# Editing a nanobody against a DUF5615 protein

The target is a DUF5615 domain-containing protein, or possibly one domain of it. The nanobody sits on a mostly helical patch with a short loop at one edge.

Target sequence: MRFLVDAQLPPALARYLSSAGHQAEHVYDIGLAAASDRIIWNYAVSNHAAIFTKDEDFVSMVGTSADAPPIVWVRVGNIGKQALLTWIEPMMARIISEIEAGEKLIEIT

Starting nanobody: QVQLVESGGGMVQPGGSLRLSCAASGFDFGDYGMAWVRRAPGKGPEWVSTILAFSGVTYYADSVKGRFTISRDNAKNTLYLQMNSLKPEDTALYYCARVVYISEYWSVSQLGYWGQGTQVTVSS

Every structure here is predicted, and every verdict on binding comes from those predictions rather than from measurement. Residues are numbered sequentially along each chain, without an antibody numbering scheme.

At the start, the nanobody's CDR2 loop lies against the target helix around E89 and P90. CDR3 meets target Y16, A20, G21, H22 and S97, while CDR1 touches S19. Each step edits the template, meaning the best design so far. Edited residues always belong to the nanobody, and the residues they contact belong to the target.

## CDR3 and the target's short loop

What does V100T do, given that the valine only grazes target S19, A20 and G21? The calculation rates it about the same, so the template keeps V100. Threonine grazes the same residues, and a similarly shaped side chain probably matters little at such a light contact.

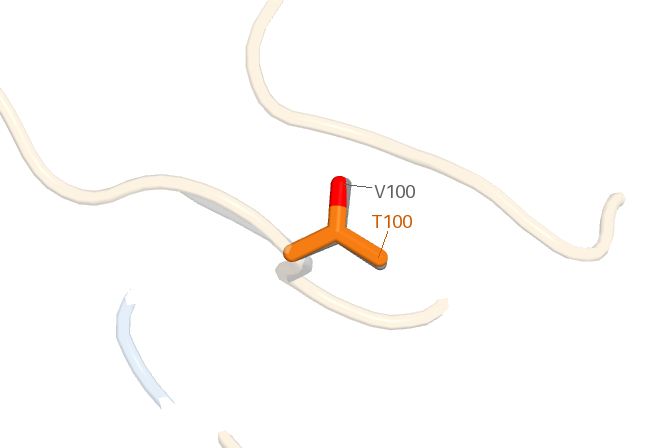
V100T, with no target residue near enough to draw; close-ups show old side chains in gray, new ones in orange and target residues in blue. Each close-up shows one of several predicted models, with close polar atoms joined by dashes; only those that persist from model to model count as bonds in the text.

What about I102R? The isoleucine rests against target Y16 and A20, and its backbone hydrogen-bonds to A20 and H22. The variant is a better predicted binder and becomes the template. Arginine keeps those backbone bonds, lies against M92 and hydrogen-bonds to the backbone of E89. Its reach to that helix may outweigh the packing it gives up.

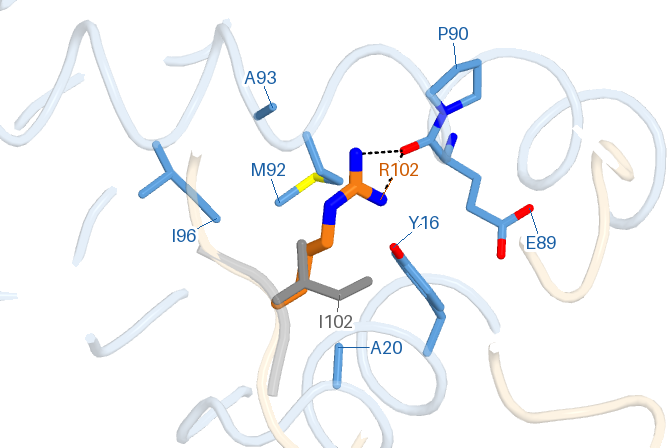
I102R with target Y16, A20, E89, P90, M92, A93 and I96.

## The loops along the helical face

How does L52F fare, where the leucine lies against target E89 and P90? It is strongly disfavored by the calculation, and L52 stays. The model finds no reliable placement for the nanobody, so there are no new contacts to explain why the ring fares badly in this template.

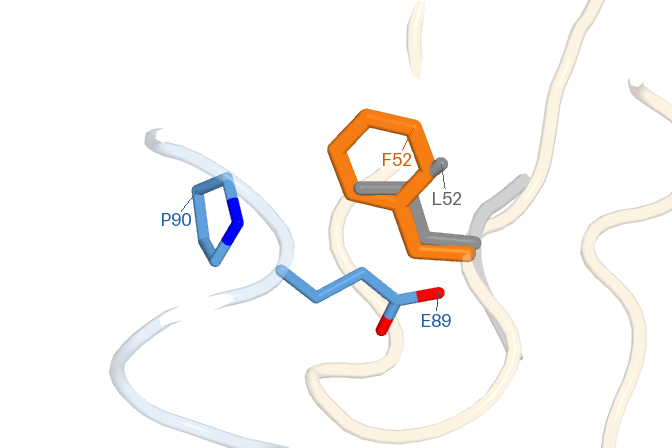
L52F beside target E89 and P90.

What happens with V100Q+Y101N+R102I? V100 skims the target, Y101 covers G21 and H22, and R102 spans from A20 and H22 to E89 and M92. This is a far poorer predicted binder and is set aside. Its docking is uncertain. It undoes the earlier arginine gain and removes an aromatic ring from the target's loop, and either could contribute.

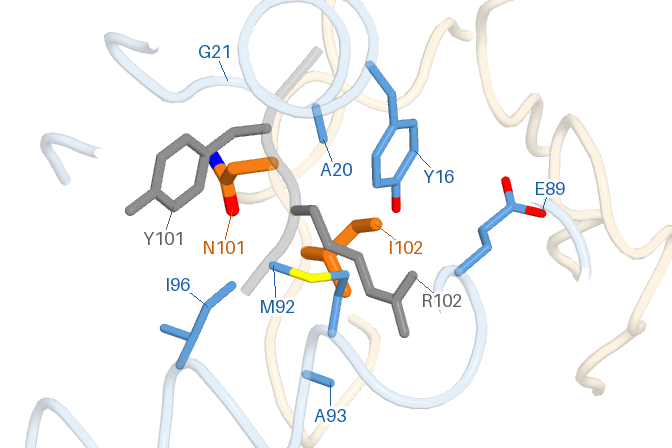
R102I and Y101N with target Y16, A20, G21, E89 and M92.

And Y32R+L52I+S55P? Y32 touches target S19, and L52 meets E89 and P90. S55 sits against T86 and P90, hydrogen-bonding to E89 through both backbone and side chain. By the model, the variant is much less likely to bind, so the template stands. No dependable complex emerges. Proline lacks serine's hydroxyl and backbone NH, a plausible cost, though the other edits may share the blame.

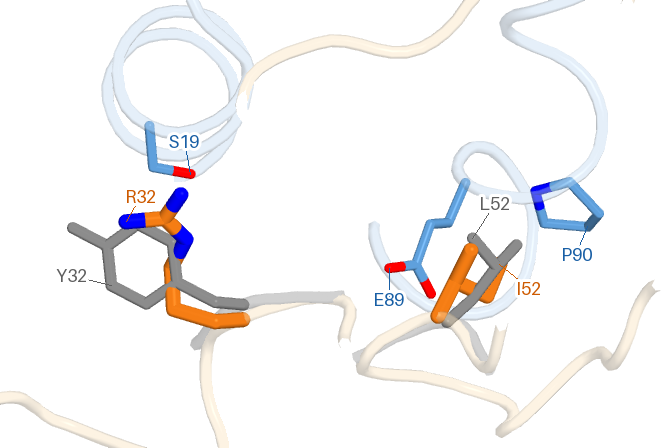
Y32R and L52I, laid onto the template's pose, with target S19, E89 and P90.

What comes of R102V+S103G+E104T? R102 links target A20 and H22 to E89 and M92, while S103 brushes A93 and I96. E104 touches A93 and hydrogen-bonds to S97, but lies near the similarly negative E100. The calculation favors this combination, and all three edits carry forward.

V102 keeps the backbone bonds to A20 and H22 and nestles against A20. G103 remains a light contact, and T104 rests on I96 and S97. Relief of charge repulsion may offset the loss of arginine's reach, but no edit is tested alone.

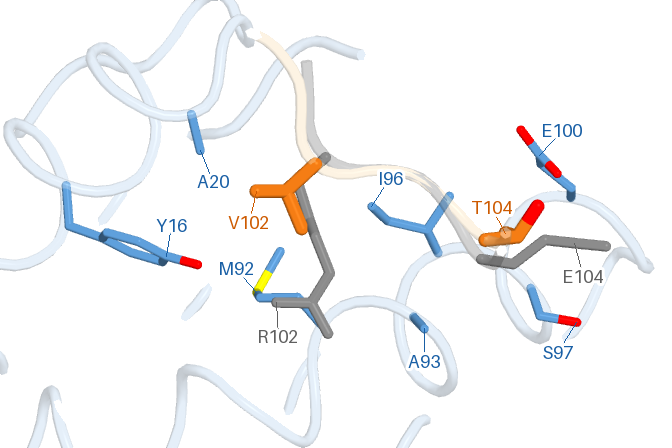
R102V and E104T with target Y16, A20, M92, A93, I96, S97 and E100.

## Around target E89 and P90

What does S55R do, replacing a serine that touches target T86 and P90 and hydrogen-bonds to E89? It gives a much poorer predicted binder, and S55 stays. The model cannot place it with confidence. A positive charge near glutamate sounds attractive, but arginine probably cannot reproduce the close hydrogen bonding of a small hydroxyl side chain.

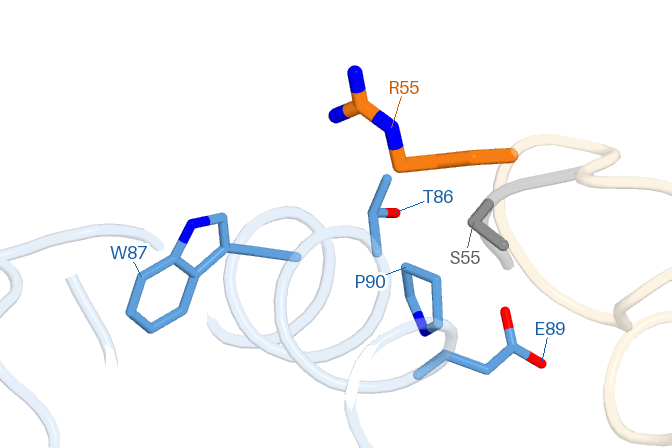
S55R, laid onto the template's pose, with target T86, W87, E89 and P90.

How about F54S+S55Q+G103V? F54 lies across target Y16, L85, T86 and E89, with backbone bonds to the last two. S55 also bonds to E89, and G103 skims A93 and I96. The set is heavily disfavored by the calculation and is dropped. No clear binding mode remains. Lost aromatic packing and added bulk at two small positions are both plausible causes.

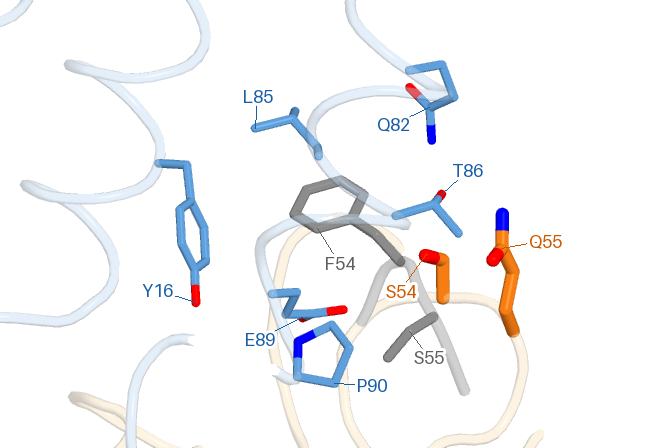
F54S and S55Q, laid onto the template's pose, with target Y16, L85, T86, E89 and P90.

What follows from L52F+V100T+Q110N? L52 contacts target E89 and P90, V100 grazes S19 through G21, and Q110 has no consistent partner. The result is more likely to bind, by the model, and becomes the template.

F52 and T100 meet the same residues as their predecessors, and N110 still has no steady contact, so the contacts do not explain the gain. Alone, in earlier templates, L52F is strongly disfavored and V100T is neutral. The effect of the ring seems to depend on the surrounding nanobody sequence.

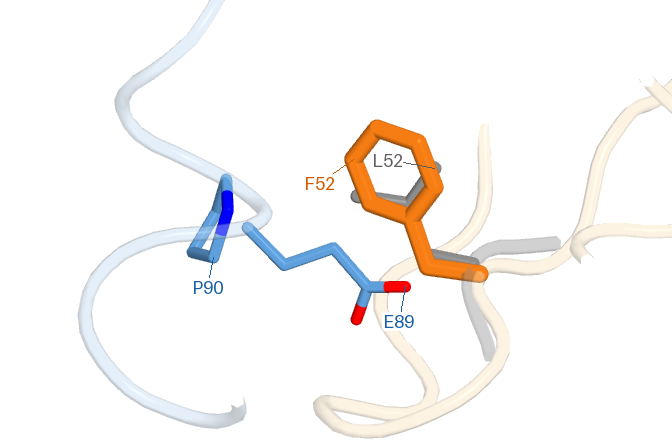
L52F with target E89 and P90.

Where does Y32N+F52H+Y101E lead? The three old rings rest on target S19, on E89 and P90, and on G21 and H22, respectively. It yields a far poorer predicted binder, leaving the template unchanged. The prediction settles on no trustworthy arrangement. Smaller, more polar side chains may weaken packing in all three loops at once.

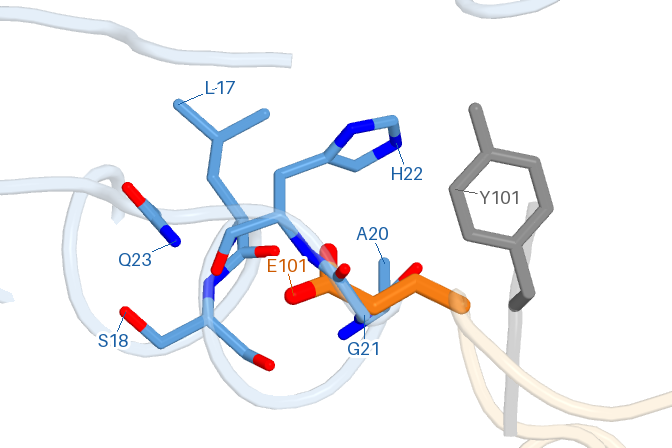
Y101E, laid onto the template's pose, with target L17, S18, A20, G21, H22 and Q23.

What if F52K puts lysine where the ring meets target E89 and P90? The model makes binding much less likely, and F52 stays. No convincing complex forms. Lysine could in principle pair with E89, but this spot appears to prefer a nonpolar surface against the proline and the glutamate's carbon chain.

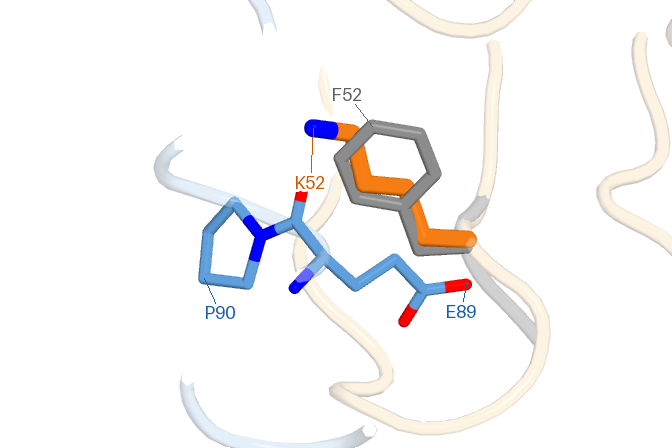
F52K, laid onto the template's pose, with target E89 and P90.

## CDR2 and CDR3 across the site

What happens when F52L+V102I+G103S restores three starting residues? F52 touches target E89 and P90, V102 touches A20 and M92 alongside its backbone bonds, and G103 brushes A93 and I96. The calculation strongly disfavors the change, and it is not kept.

L52 and S103 have the same partners as the residues they replace. I102 keeps the backbone bonds but trades M92 for Y16. Such modest differences do not readily explain so large a drop.

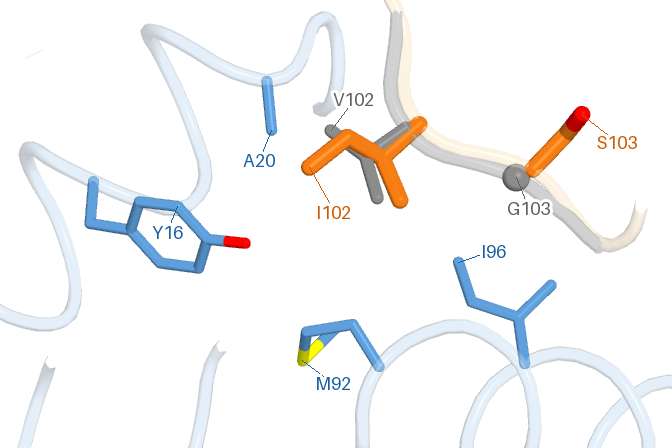
V102I and G103S with target Y16, A20, M92 and I96.

How does A53L+F54L+G56K turn out? The backbone of A53 bonds to target E89, F54 covers Y16, L85 and E89, and G56 lightly touches E89. This much poorer predicted binder is discarded. Its position on the target is unresolved. Larger side chains at 53 and 56 might distort the loop around E89, and leucine may not fill the ring's place.

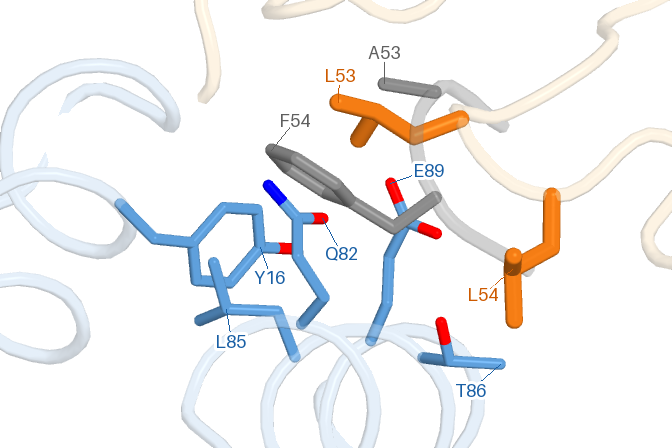
F54L and A53L, laid onto the template's pose, with target Y16, Q82, L85, T86 and E89.

And F52E, at the ring's contact with target E89 and P90? It is far less likely to bind, by the model, so the template holds. The nanobody shifts: E52 still touches E89 but no longer rests on P90, and nanobody Y32 loses target S19. Repulsion between the two glutamates is a likely cause, with effects reaching another loop.

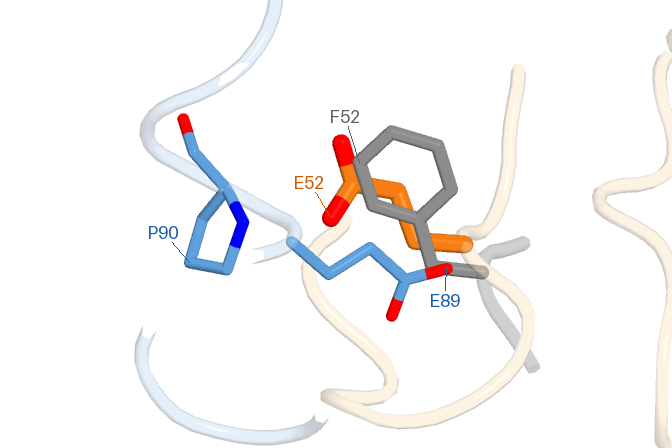
F52E beside target E89 and P90.

What does G103L do, where glycine only skims target A93 and I96? It is strongly disfavored by the calculation, and glycine stays. The model offers no reliable docking. Leucine may crowd the helix or restrict a bend in CDR3, so a light contact need not mean spare room.

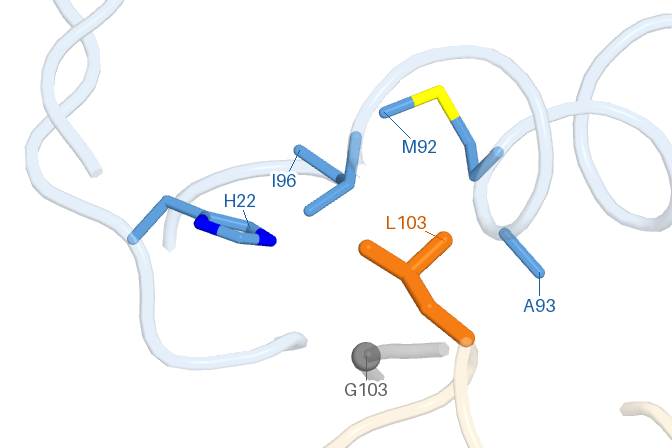
G103L with target H22, M92, A93 and I96.

What about A53G+F54L+V102Y? A53 bonds to target E89 through its backbone, F54 lies on Y16, L85 and E89, and V102 sits against A20 and M92. The variant is a far poorer predicted binder and goes no further. Its placement is uncertain. A looser CDR2, the missing ring at 54 or a bulky ring at 102 could each be responsible.

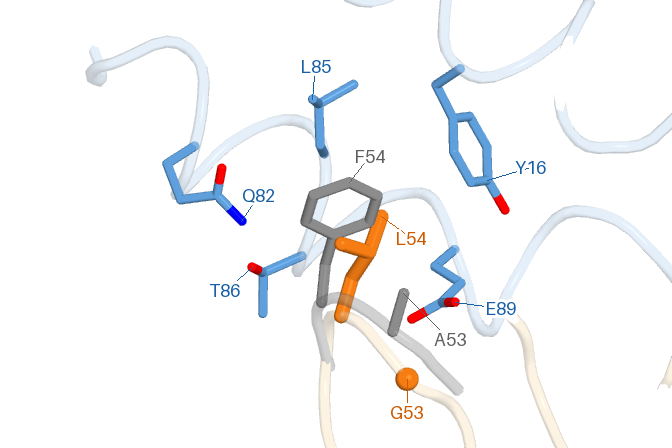
F54L and A53G with target Y16, Q82, L85, T86 and E89.

How does F52E+T100R+T104N compare? F52 meets target E89 and P90, T100 grazes S19 through G21, and T104 rests on I96 and S97. By the model, binding is much less likely, and the edits are dropped. No well-defined complex results. F52E is already very costly alone, so this step says little about the other two.

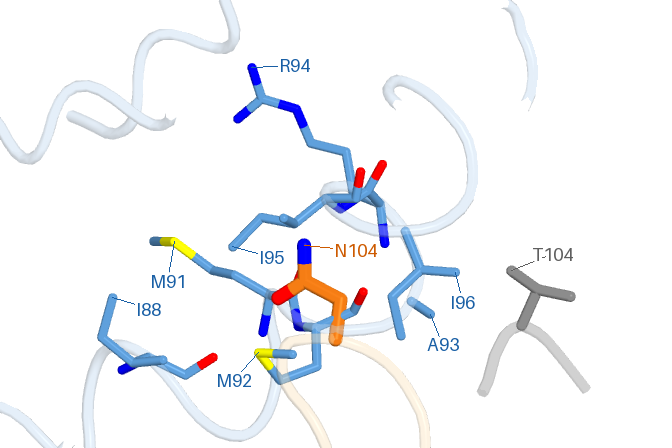
T104N, laid onto the template's pose, with target residues including M92, A93 and I96.

What results from F52S+V57L+Y101F? F52 contacts target E89 and shares P90 with V57, while Y101 covers G21 and H22. The calculation heavily disfavors the trio, and the template stays. The new contacts cannot be read with confidence. Serine removes most of the nonpolar surface at 52, a reasonable suspect, although the two milder edits may also matter.

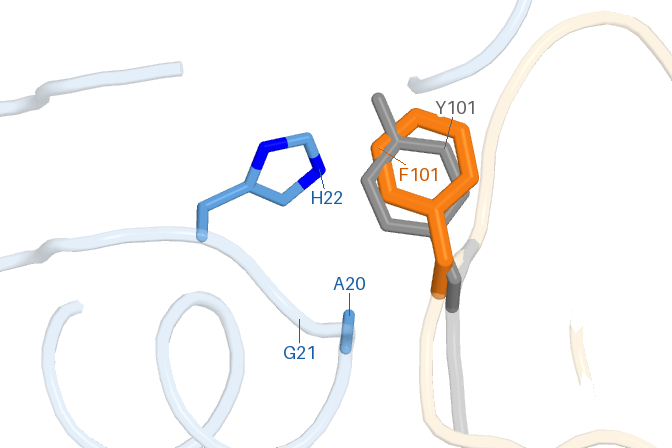
Y101F with target A20, G21 and H22.

And F54H+V57Y+T104M? F54 rests on target Y16, L85 and E89, V57 on P90, and T104 on I96 and S97. This is a much poorer predicted binder and is not adopted. The model finds no secure fit. A more polar ring at 54 may suit its nonpolar neighbors less, or the larger residues at 57 and 104 may crowd the helix.

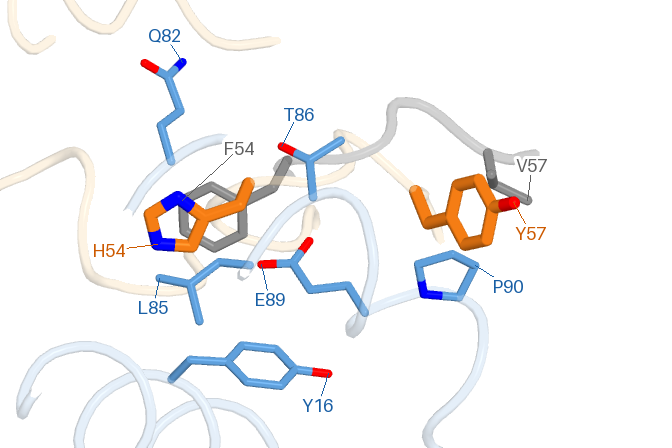
F54H and V57Y with target Y16, Q82, L85, T86, E89 and P90.

## The whole interface

The best design overall carries L52F+V100T+I102V+S103G+E104T+Q110N. It is a far better predicted binder than the start, and its interface is modelled with confidence.

Final nanobody: QVQLVESGGGMVQPGGSLRLSCAASGFDFGDYGMAWVRRAPGKGPEWVSTIFAFSGVTYYADSVKGRFTISRDNAKNTLYLQMNSLKPEDTALYYCARVTYVGTYWSVSNLGYWGQGTQVTVSS

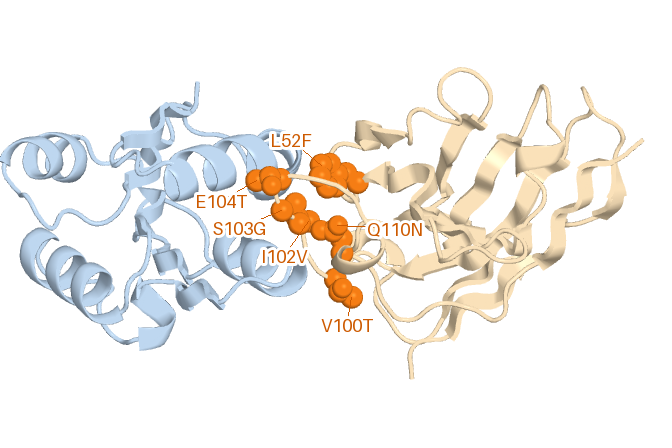
The final complex, with the target in pale blue, the nanobody in pale orange and side chains that differ from the start as orange spheres.

The predictions favor a CDR2 that wraps target E89 in hydrogen bonds, from the backbones of A53, F54 and S55 and from the small side chain of S55. Nonpolar packing surrounds them, with F54 on target Y16 and L85, and F52 and V57 on P90. Position 52 takes leucine or phenylalanine, depending on the rest of the sequence.

In CDR3, the favored designs keep Y101 over target G21 and H22, and the backbone of residue 102 bonded to A20 and H22. Several side chains preserve those bonds. The best design combines valine there with a tiny G103 and a neutral T104 against target I96 and S97. In CDR1, Y32 rests on target S19. The case for rings at 32, 54 and 101 is tentative, since they change only alongside other edits.

The clearest things to avoid, by the model, are a charge of either sign at nanobody position 52, a long side chain such as arginine at 55, and bulk at 103. A negative charge at 104, beside target E100, may also be worth avoiding.